Student: How does a binder cover a mostly helical surface where greasy side chains lie right beside charged ones? That is the problem at this site on a Rap1a/Tai family immunity protein from Alcaligenaceae.

The target sequence is: MFKKRMMSAAAFAAVMATSYSARADDFSSGNYWLPVCQSTVAAQNMLCLAYVRGVWDGITLHEELSKTAPYFCVPKNVTVGQLKDVFLKYLVDTPRNRHLSGDVLVMTSLMQAFPCKQGGSK

The starting design, a 68-residue minibinder, is: SDREFVARLLRRPRAREALAEVFGPEYAEDLYELFEAYAETGDLGALSEAMVVRFARDAWRKLKEIES

Backbone model:
């Protein structure tokens, strides 16, 4: 929807201004992602879903390149929507941390929800 | 191409089921519509092409499990 409206010359100018504001101020913080992830607008909800998935991909890539143990362990049947719900719940429940970057908050929420068995077996 | 891959995914009878199992049932229809727009016109909505293709690959992997 927004991209179709951006086809006019006036729409291009508005898009550039909006993009600059979003990138400059709050793009990476929990304060930005909280309303995006709570939104009932399909595009914003899917943006939240994609963000969580992308941060997870980046963490996995880092773990593989650095040969480190996983920071968290997502069970096989957990959906990406459930991962988004974990992130969103953390944002709602932890207002003191909303100023931190979104990638840190995704990682922290997944580590709390899906800890790995480290250093011992039962 | 990536658009052809996504179109192939959408032609499978259980594509929506696969989307629901990977992403959750509440996202399946919206993702299906996003994939349709991408396959037909290249429109990505709010997502990058890399993320759309990544989601489609996740769905395709699930689809193969469902169909086996």
């Amino acid at each position: 929807m927004f991209k179709k409206r951006m086809m006019s010359a006036a729409a291009f100018a508005a898009v550039m201004a909006t993009s600059y504001s979003a990138r400059a101020d709050d793009f990476s913080s929990g304060n930005y992602w909280l309303p995006v992830c709570q939104s009932t607008v399909a595009a914003q909800n899917m943006l939240c879903l994609a963000y969580v998935r992308g941060v997870w991909d980046g963490i996995t890539l880092h773990e593989e390149l650095s040969k480190t143990a996983p920071y968290f362990c997502v069970p096989k049947n957990v959906t990406v929507g459930q991962l988004k719900d974990v992130f969103l719940k953390y944002l709602v429940d932890t207002p003191r941390n909303r100023h931190l970057s979104g990638d840190v908050l995704v990682m922290t929420s997944l580590m709390q929800a899906f800890p790995c068995k480290q250093g011992g077996s039962k | 191409s990536d658009r052809e891959f996504v179109a192939r995914l959408l032609r499978r009878p259980r594509a929506r089921e696969a989307l629901a199992e990977v992403f959750g049932p509440e996202y399946a229809e919206d993702l299906y519509e996003l994939f349709e727009a991408y396959a037909e016109t290249g429109d990505l909505g709010a997502l990058s092409e890399a993320m759309v293709v990544r989601f489609a690959r996740d769905a395709w992997r699930k689809l193969k499990e469902i169909e086996s």

Tutor: It has to bury the nonpolar groups while leaving the charges either water or a partner. Every structure and binding change we discuss is a computed prediction, not an observation.

Student: The starting design is our baseline. In the binder's fourth helix, D58 forms a salt bridge with target R53. If I introduce D to S at position 58, does predicted binding go down?

Tutor: Yes, it drops sharply, and the variant cannot be placed reliably on the target. Serine is short and neutral, so losing the charge pairing is the likely cause.

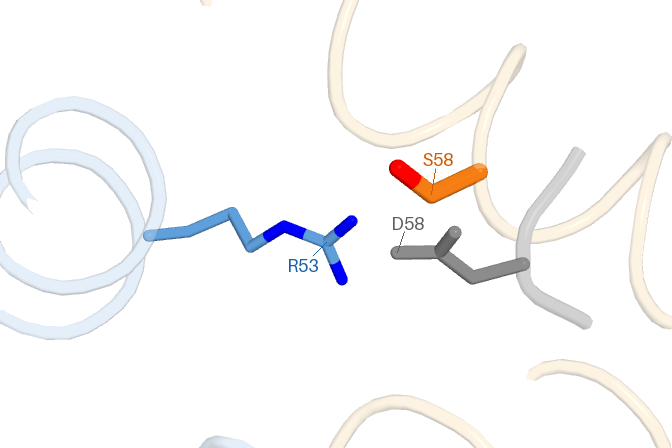
D to S at position 58 beside target R53, with the old side chain gray, the new one orange and the target blue. In every panel, a dashed line is a polar contact in that particular model; the text follows the consensus of the predictions, so the two can differ.

Student: On the same helix, binder R54 makes a salt bridge with target D57 but lies near the positive target R53. What is the expected affinity change for R to Y at position 54?

Tutor: A large decrease, with no dependable bound structure. Tyrosine removes both the repulsion and the salt bridge, which suggests that the attraction to D57 matters more.

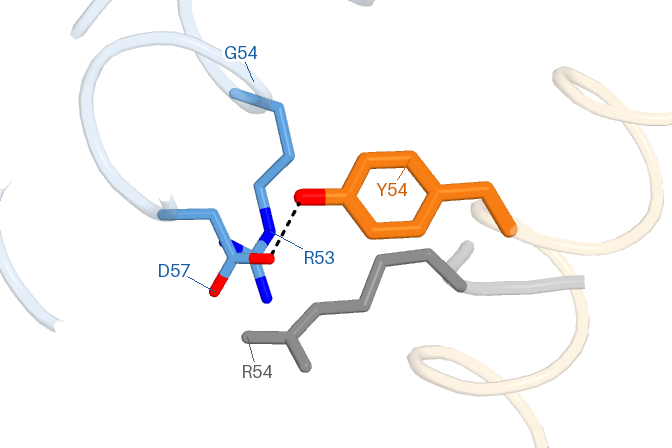
R to Y at position 54, with target R53, G54 and D57.

Student: Back to binder D58, the partner of target R53. How would you characterise the impact of D to I at position 58 on the bound state?

Tutor: It is predicted to be strongly destabilised, and no clear docking emerges. Neither a small polar residue nor a hydrophobic one replaces aspartate, so its negative charge is probably what counts.

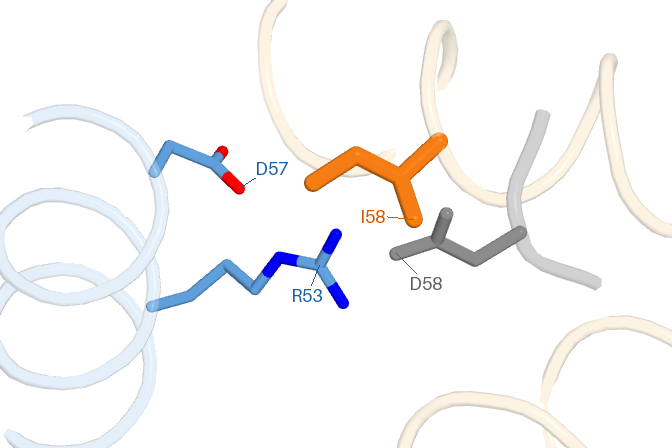
D to I at position 58, with target R53 and D57.

Student: Binder F55, also in the fourth helix, rests against target L49, A50 and R53. Is binding impaired by F to M at position 55?

Tutor: Not at all; predicted binding is enhanced, and this becomes the baseline. M55 touches only target A50, but binder D30 now meets target M46, and binder M51 meets target L47. A flexible chain may let the surfaces settle together better than a rigid ring does.

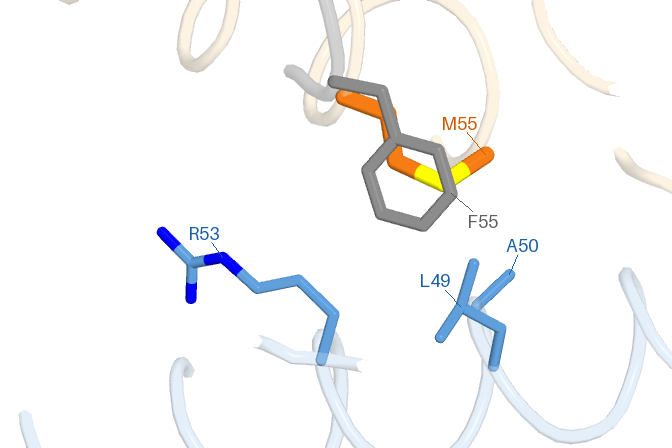
F to M at position 55, with target L49, A50 and R53.

Student: In that baseline, L34 in the binder's third helix touches target M46. Is L to A at position 34 tolerated without loss of affinity?

Tutor: No, predicted affinity falls. Alanine still touches M46, and binder D30 gains target A42, but binder L47 loses target A50. Binder R54 also ceases to lie close to target R53. The smaller side chain probably covers M46 less well and lets the interface shift.

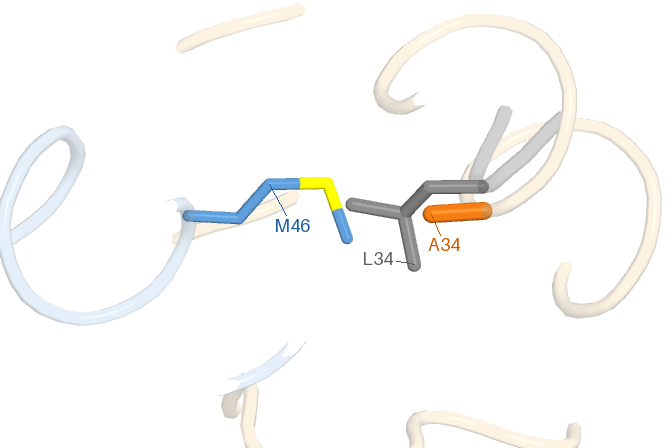
L to A at position 34, with target M46.

Student: F23, in the binder's second helix, lies against target L49 and V80, with a backbone-to-backbone hydrogen bond to target G81. Does the variant with F to Q at position 23 outperform the baseline at binding?

Tutor: No, it is predicted to underperform badly. Glutamine keeps those contacts, but binder L47 loses target M46 and A50, and binder R61 approaches the like-charged target R53. A polar amide is presumably a poor substitute for a ring among greasy neighbours.

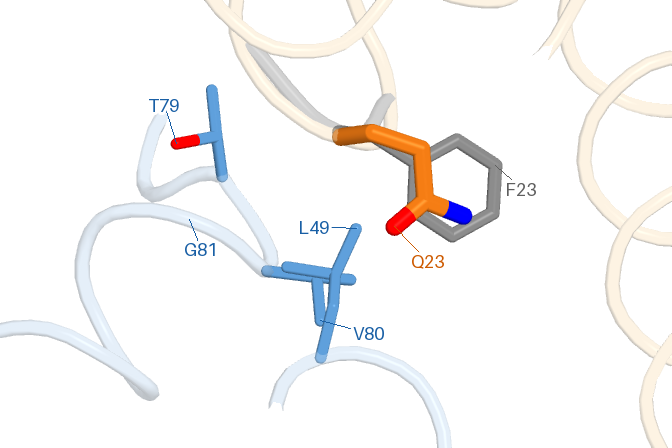
F to Q at position 23, with target L49, T79, V80 and G81.

Student: So if I introduce F to L at position 23, replacing that same ring against target L49 and V80, does binding go down?

Tutor: Yes, it drops steeply in the prediction, leaving no trustworthy complex. Being hydrophobic seems insufficient here; the ring's size or flat shape may matter too.

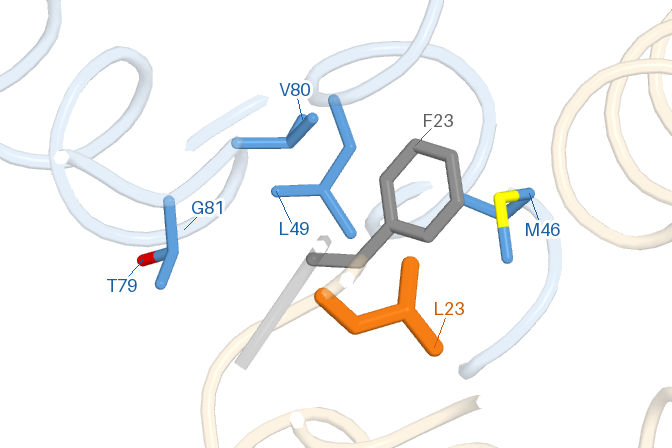
F to L at position 23, with target M46, L49, V80 and G81.

Student: G24, in a binder loop, only grazes target T79. What is the expected affinity change for G to L at position 24?

Tutor: A large decrease, and the binder's placement becomes uncertain. So faint a contact hardly explains that. Glycine may permit a turn that other residues resist, or there may be no room for a bulky side chain.

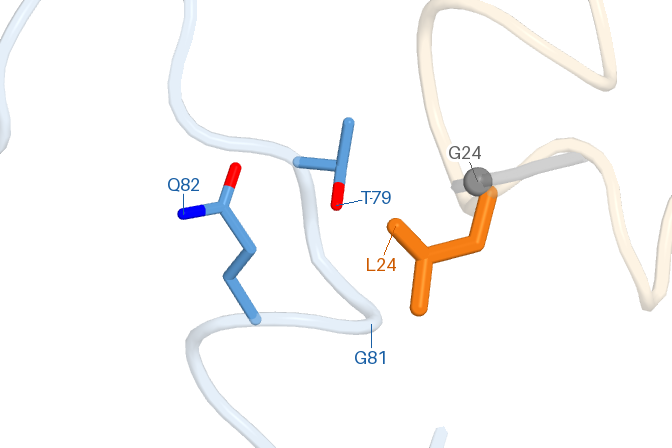
G to L at position 24, laid onto the baseline's pose, with target T79, G81 and Q82.

Student: Y27, in the binder's third helix, contacts target L49, G81 and K84, and hydrogen bonds to that lysine. What does Y to L at position 27 do to the bound state?

Tutor: The modelled bound state is severely destabilised, with no convincing arrangement left. Leucine has neither the broad ring nor the hydroxyl, and either loss could be responsible.

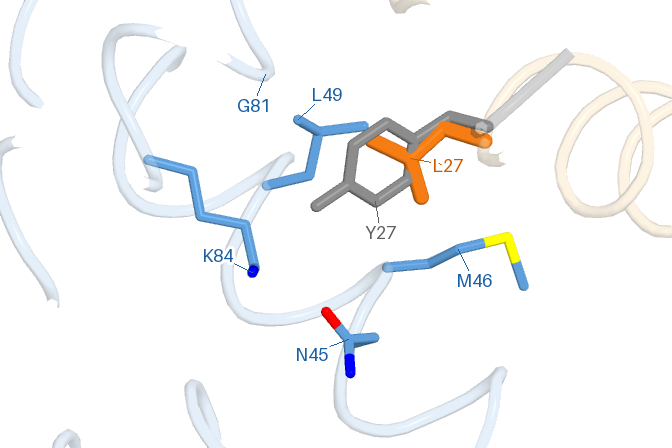
Y to L at position 27, laid onto the baseline's pose, with target residues including L49, G81 and K84.

Student: Binder M55 sits against target A50. Is binding impaired by M to G at position 55?

Tutor: Yes, predicted binding is greatly impaired, and there is no reliable structure to inspect. Glycine removes the side chain and tends to weaken helices, so it may also unsettle the neighbouring binder R54 and D58.

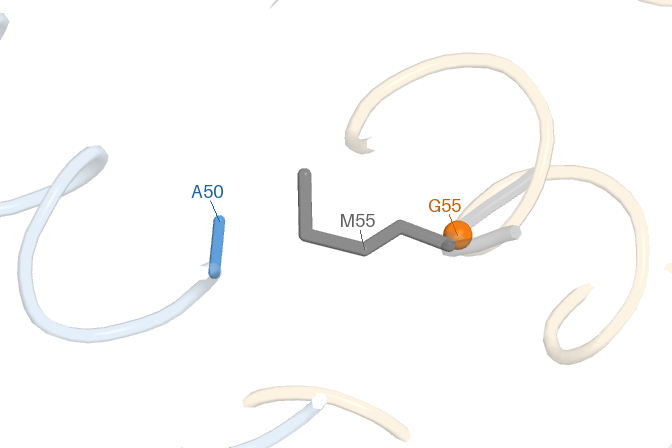
M to G at position 55, laid onto the baseline's pose, with target A50.

Student: R14, in a binder loop, has no lasting contact with the target. Is R to N at position 14 tolerated without loss of affinity?

Tutor: Yes, and predicted affinity even improves, so N14 joins M55 in the baseline. Asparagine makes no consistent contact either, so the contacts do not explain the gain.

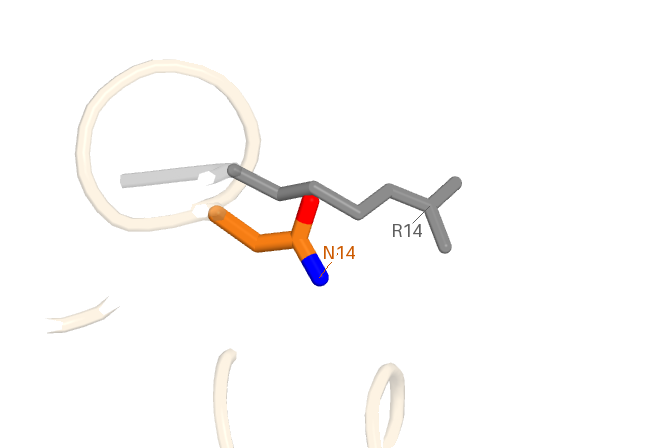
R to N at position 14, with no target residue near enough to draw.

Student: Return to binder G24, the loop residue that brushes target T79. Does the variant with G to Y at position 24 outperform the baseline?

Tutor: No, its computed binding is far poorer, and its position on the target is unresolved. As with leucine, crowding or a strained turn is plausible, though neither mutation tells us about small replacements.

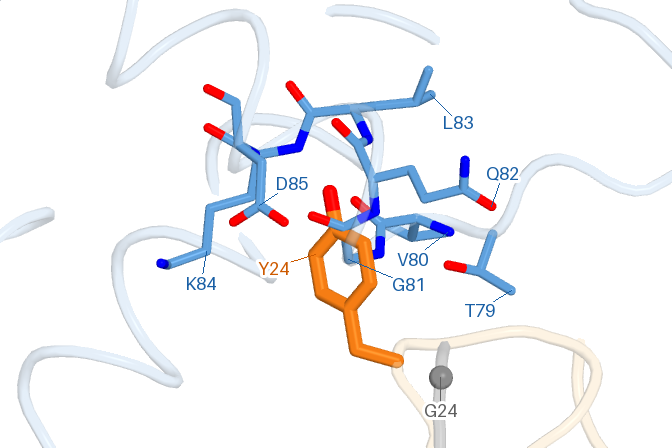
G to Y at position 24, laid onto the baseline's pose, with target T79 through D85.

Student: Binder F23 still lies against target L49 and V80. If I introduce F to I at position 23, does binding go down?

Tutor: Yes, a large drop is predicted, without a credible binding geometry. Glutamine, leucine and isoleucine all fall far short, which points to a need for phenylalanine's aromatic shape.

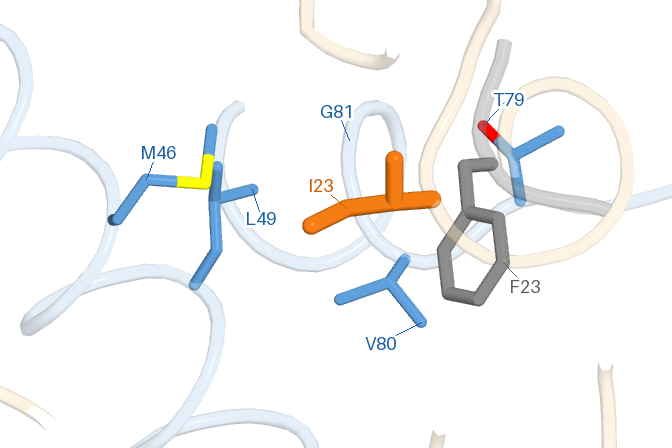
F to I at position 23, with target M46, L49, V80 and G81.

Student: A46, in a binder loop, touches target A43. What is the expected affinity change for A to L at position 46?

Tutor: An increase, and the mutation is carried into the baseline. Leucine keeps target A43 and also reaches target Q44 and L47. It probably buries surface that alanine is too short to cover.

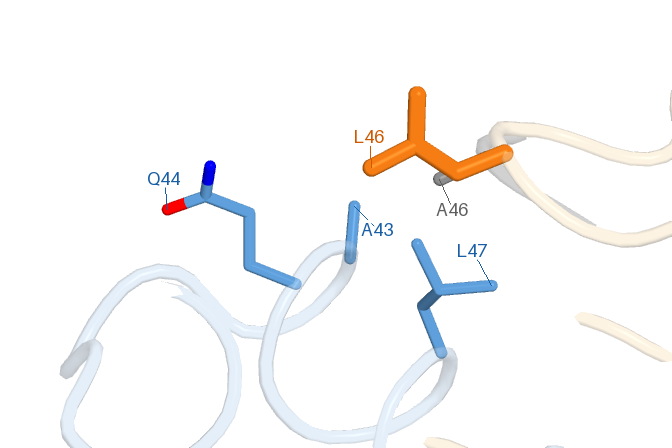
A to L at position 46, with target A43, Q44 and L47.

Student: Next door, binder L47 nestles against target M46, L47 and A50. How would you characterise the impact of L to A at position 47?

Tutor: The bound state is predicted to be heavily destabilised, and no definite fit is found. A lone methyl group likely cannot span that nonpolar patch.

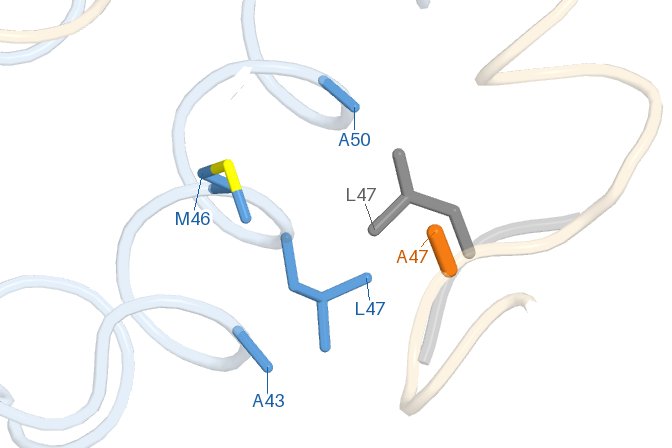
L to A at binder position 47, with target A43, M46, L47 and A50.

Student: Binder M55 contacts target A50, now with N14 and L46 also in the binder. Is binding impaired by the reversal, M to F at position 55?

Tutor: Yes, predicted binding is impaired, so methionine stays. The ring again touches target L49, A50 and R53, and binder D30 gains target A42. However, binder M51 trades target L47 for R53, and binder L31 loses target L49. The ring appears to make its extra contacts at its neighbours' expense.

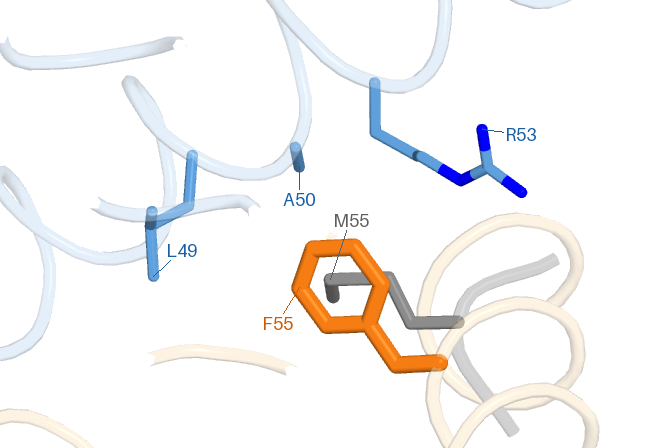
M to F at position 55, with target L49, A50 and R53.

Student: Binder L34 leans on target M46. Does the variant with L to Y at position 34 outperform the baseline at binding?

Tutor: No, it is expected to underperform. Tyrosine still touches target M46, but binder L47 loses its own contact with that residue. Since alanine also does worse, leucine may be the size that best shares this surface.

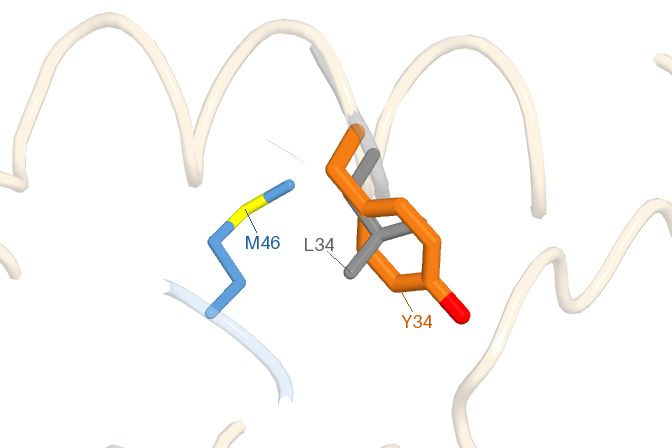
L to Y at position 34, with target M46.

Student: Which design comes out best overall?

Tutor: The one combining R to N at position 14, A to L at position 46 and F to M at position 55. It is predicted to bind far better than the starting design, and its interface is modelled with confidence.

Its sequence is: SDREFVARLLRRPNAREALAEVFGPEYAEDLYELFEAYAETGDLGLLSEAMVVRMARDAWRKLKEIES

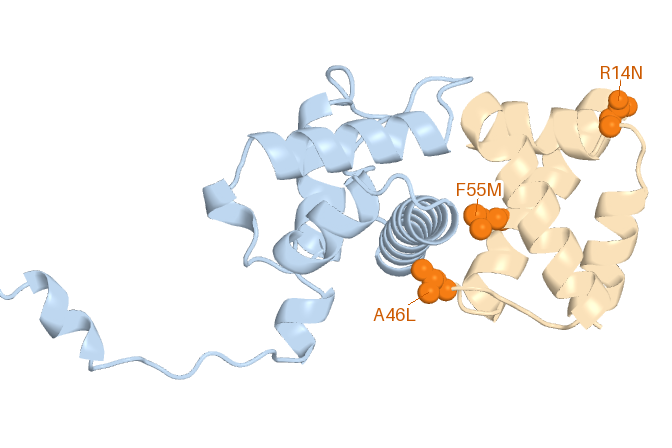
The final complex, with the target pale blue, the binder pale orange and the side chains that differ from the start as orange spheres.

Student: What does this target want from a binder, then?

Tutor: The predictions favor closely fitted nonpolar packing with complementary charges beside it. On the binder, that means aromatic F23 and Y27 against target L49 and the stretch from V80 to K84, with glycine in the turn at 24. It also means positive R54 facing target D57, and negative D58 facing target R53.

Along the target helix from A43 to A50, they favor leucines at binder positions 34, 46 and 47, and a flexible methionine at 55. Away from the interface, they prefer asparagine to arginine at 14, for reasons that remain unclear.

They argue against removing either salt bridge, replacing the rings at 23 or 27 with non-aromatic side chains, putting bulk at 24, or trimming 34, 47 or 55. They also disfavor rings at 34 and 55, where a larger side chain seems to disturb the packing around it.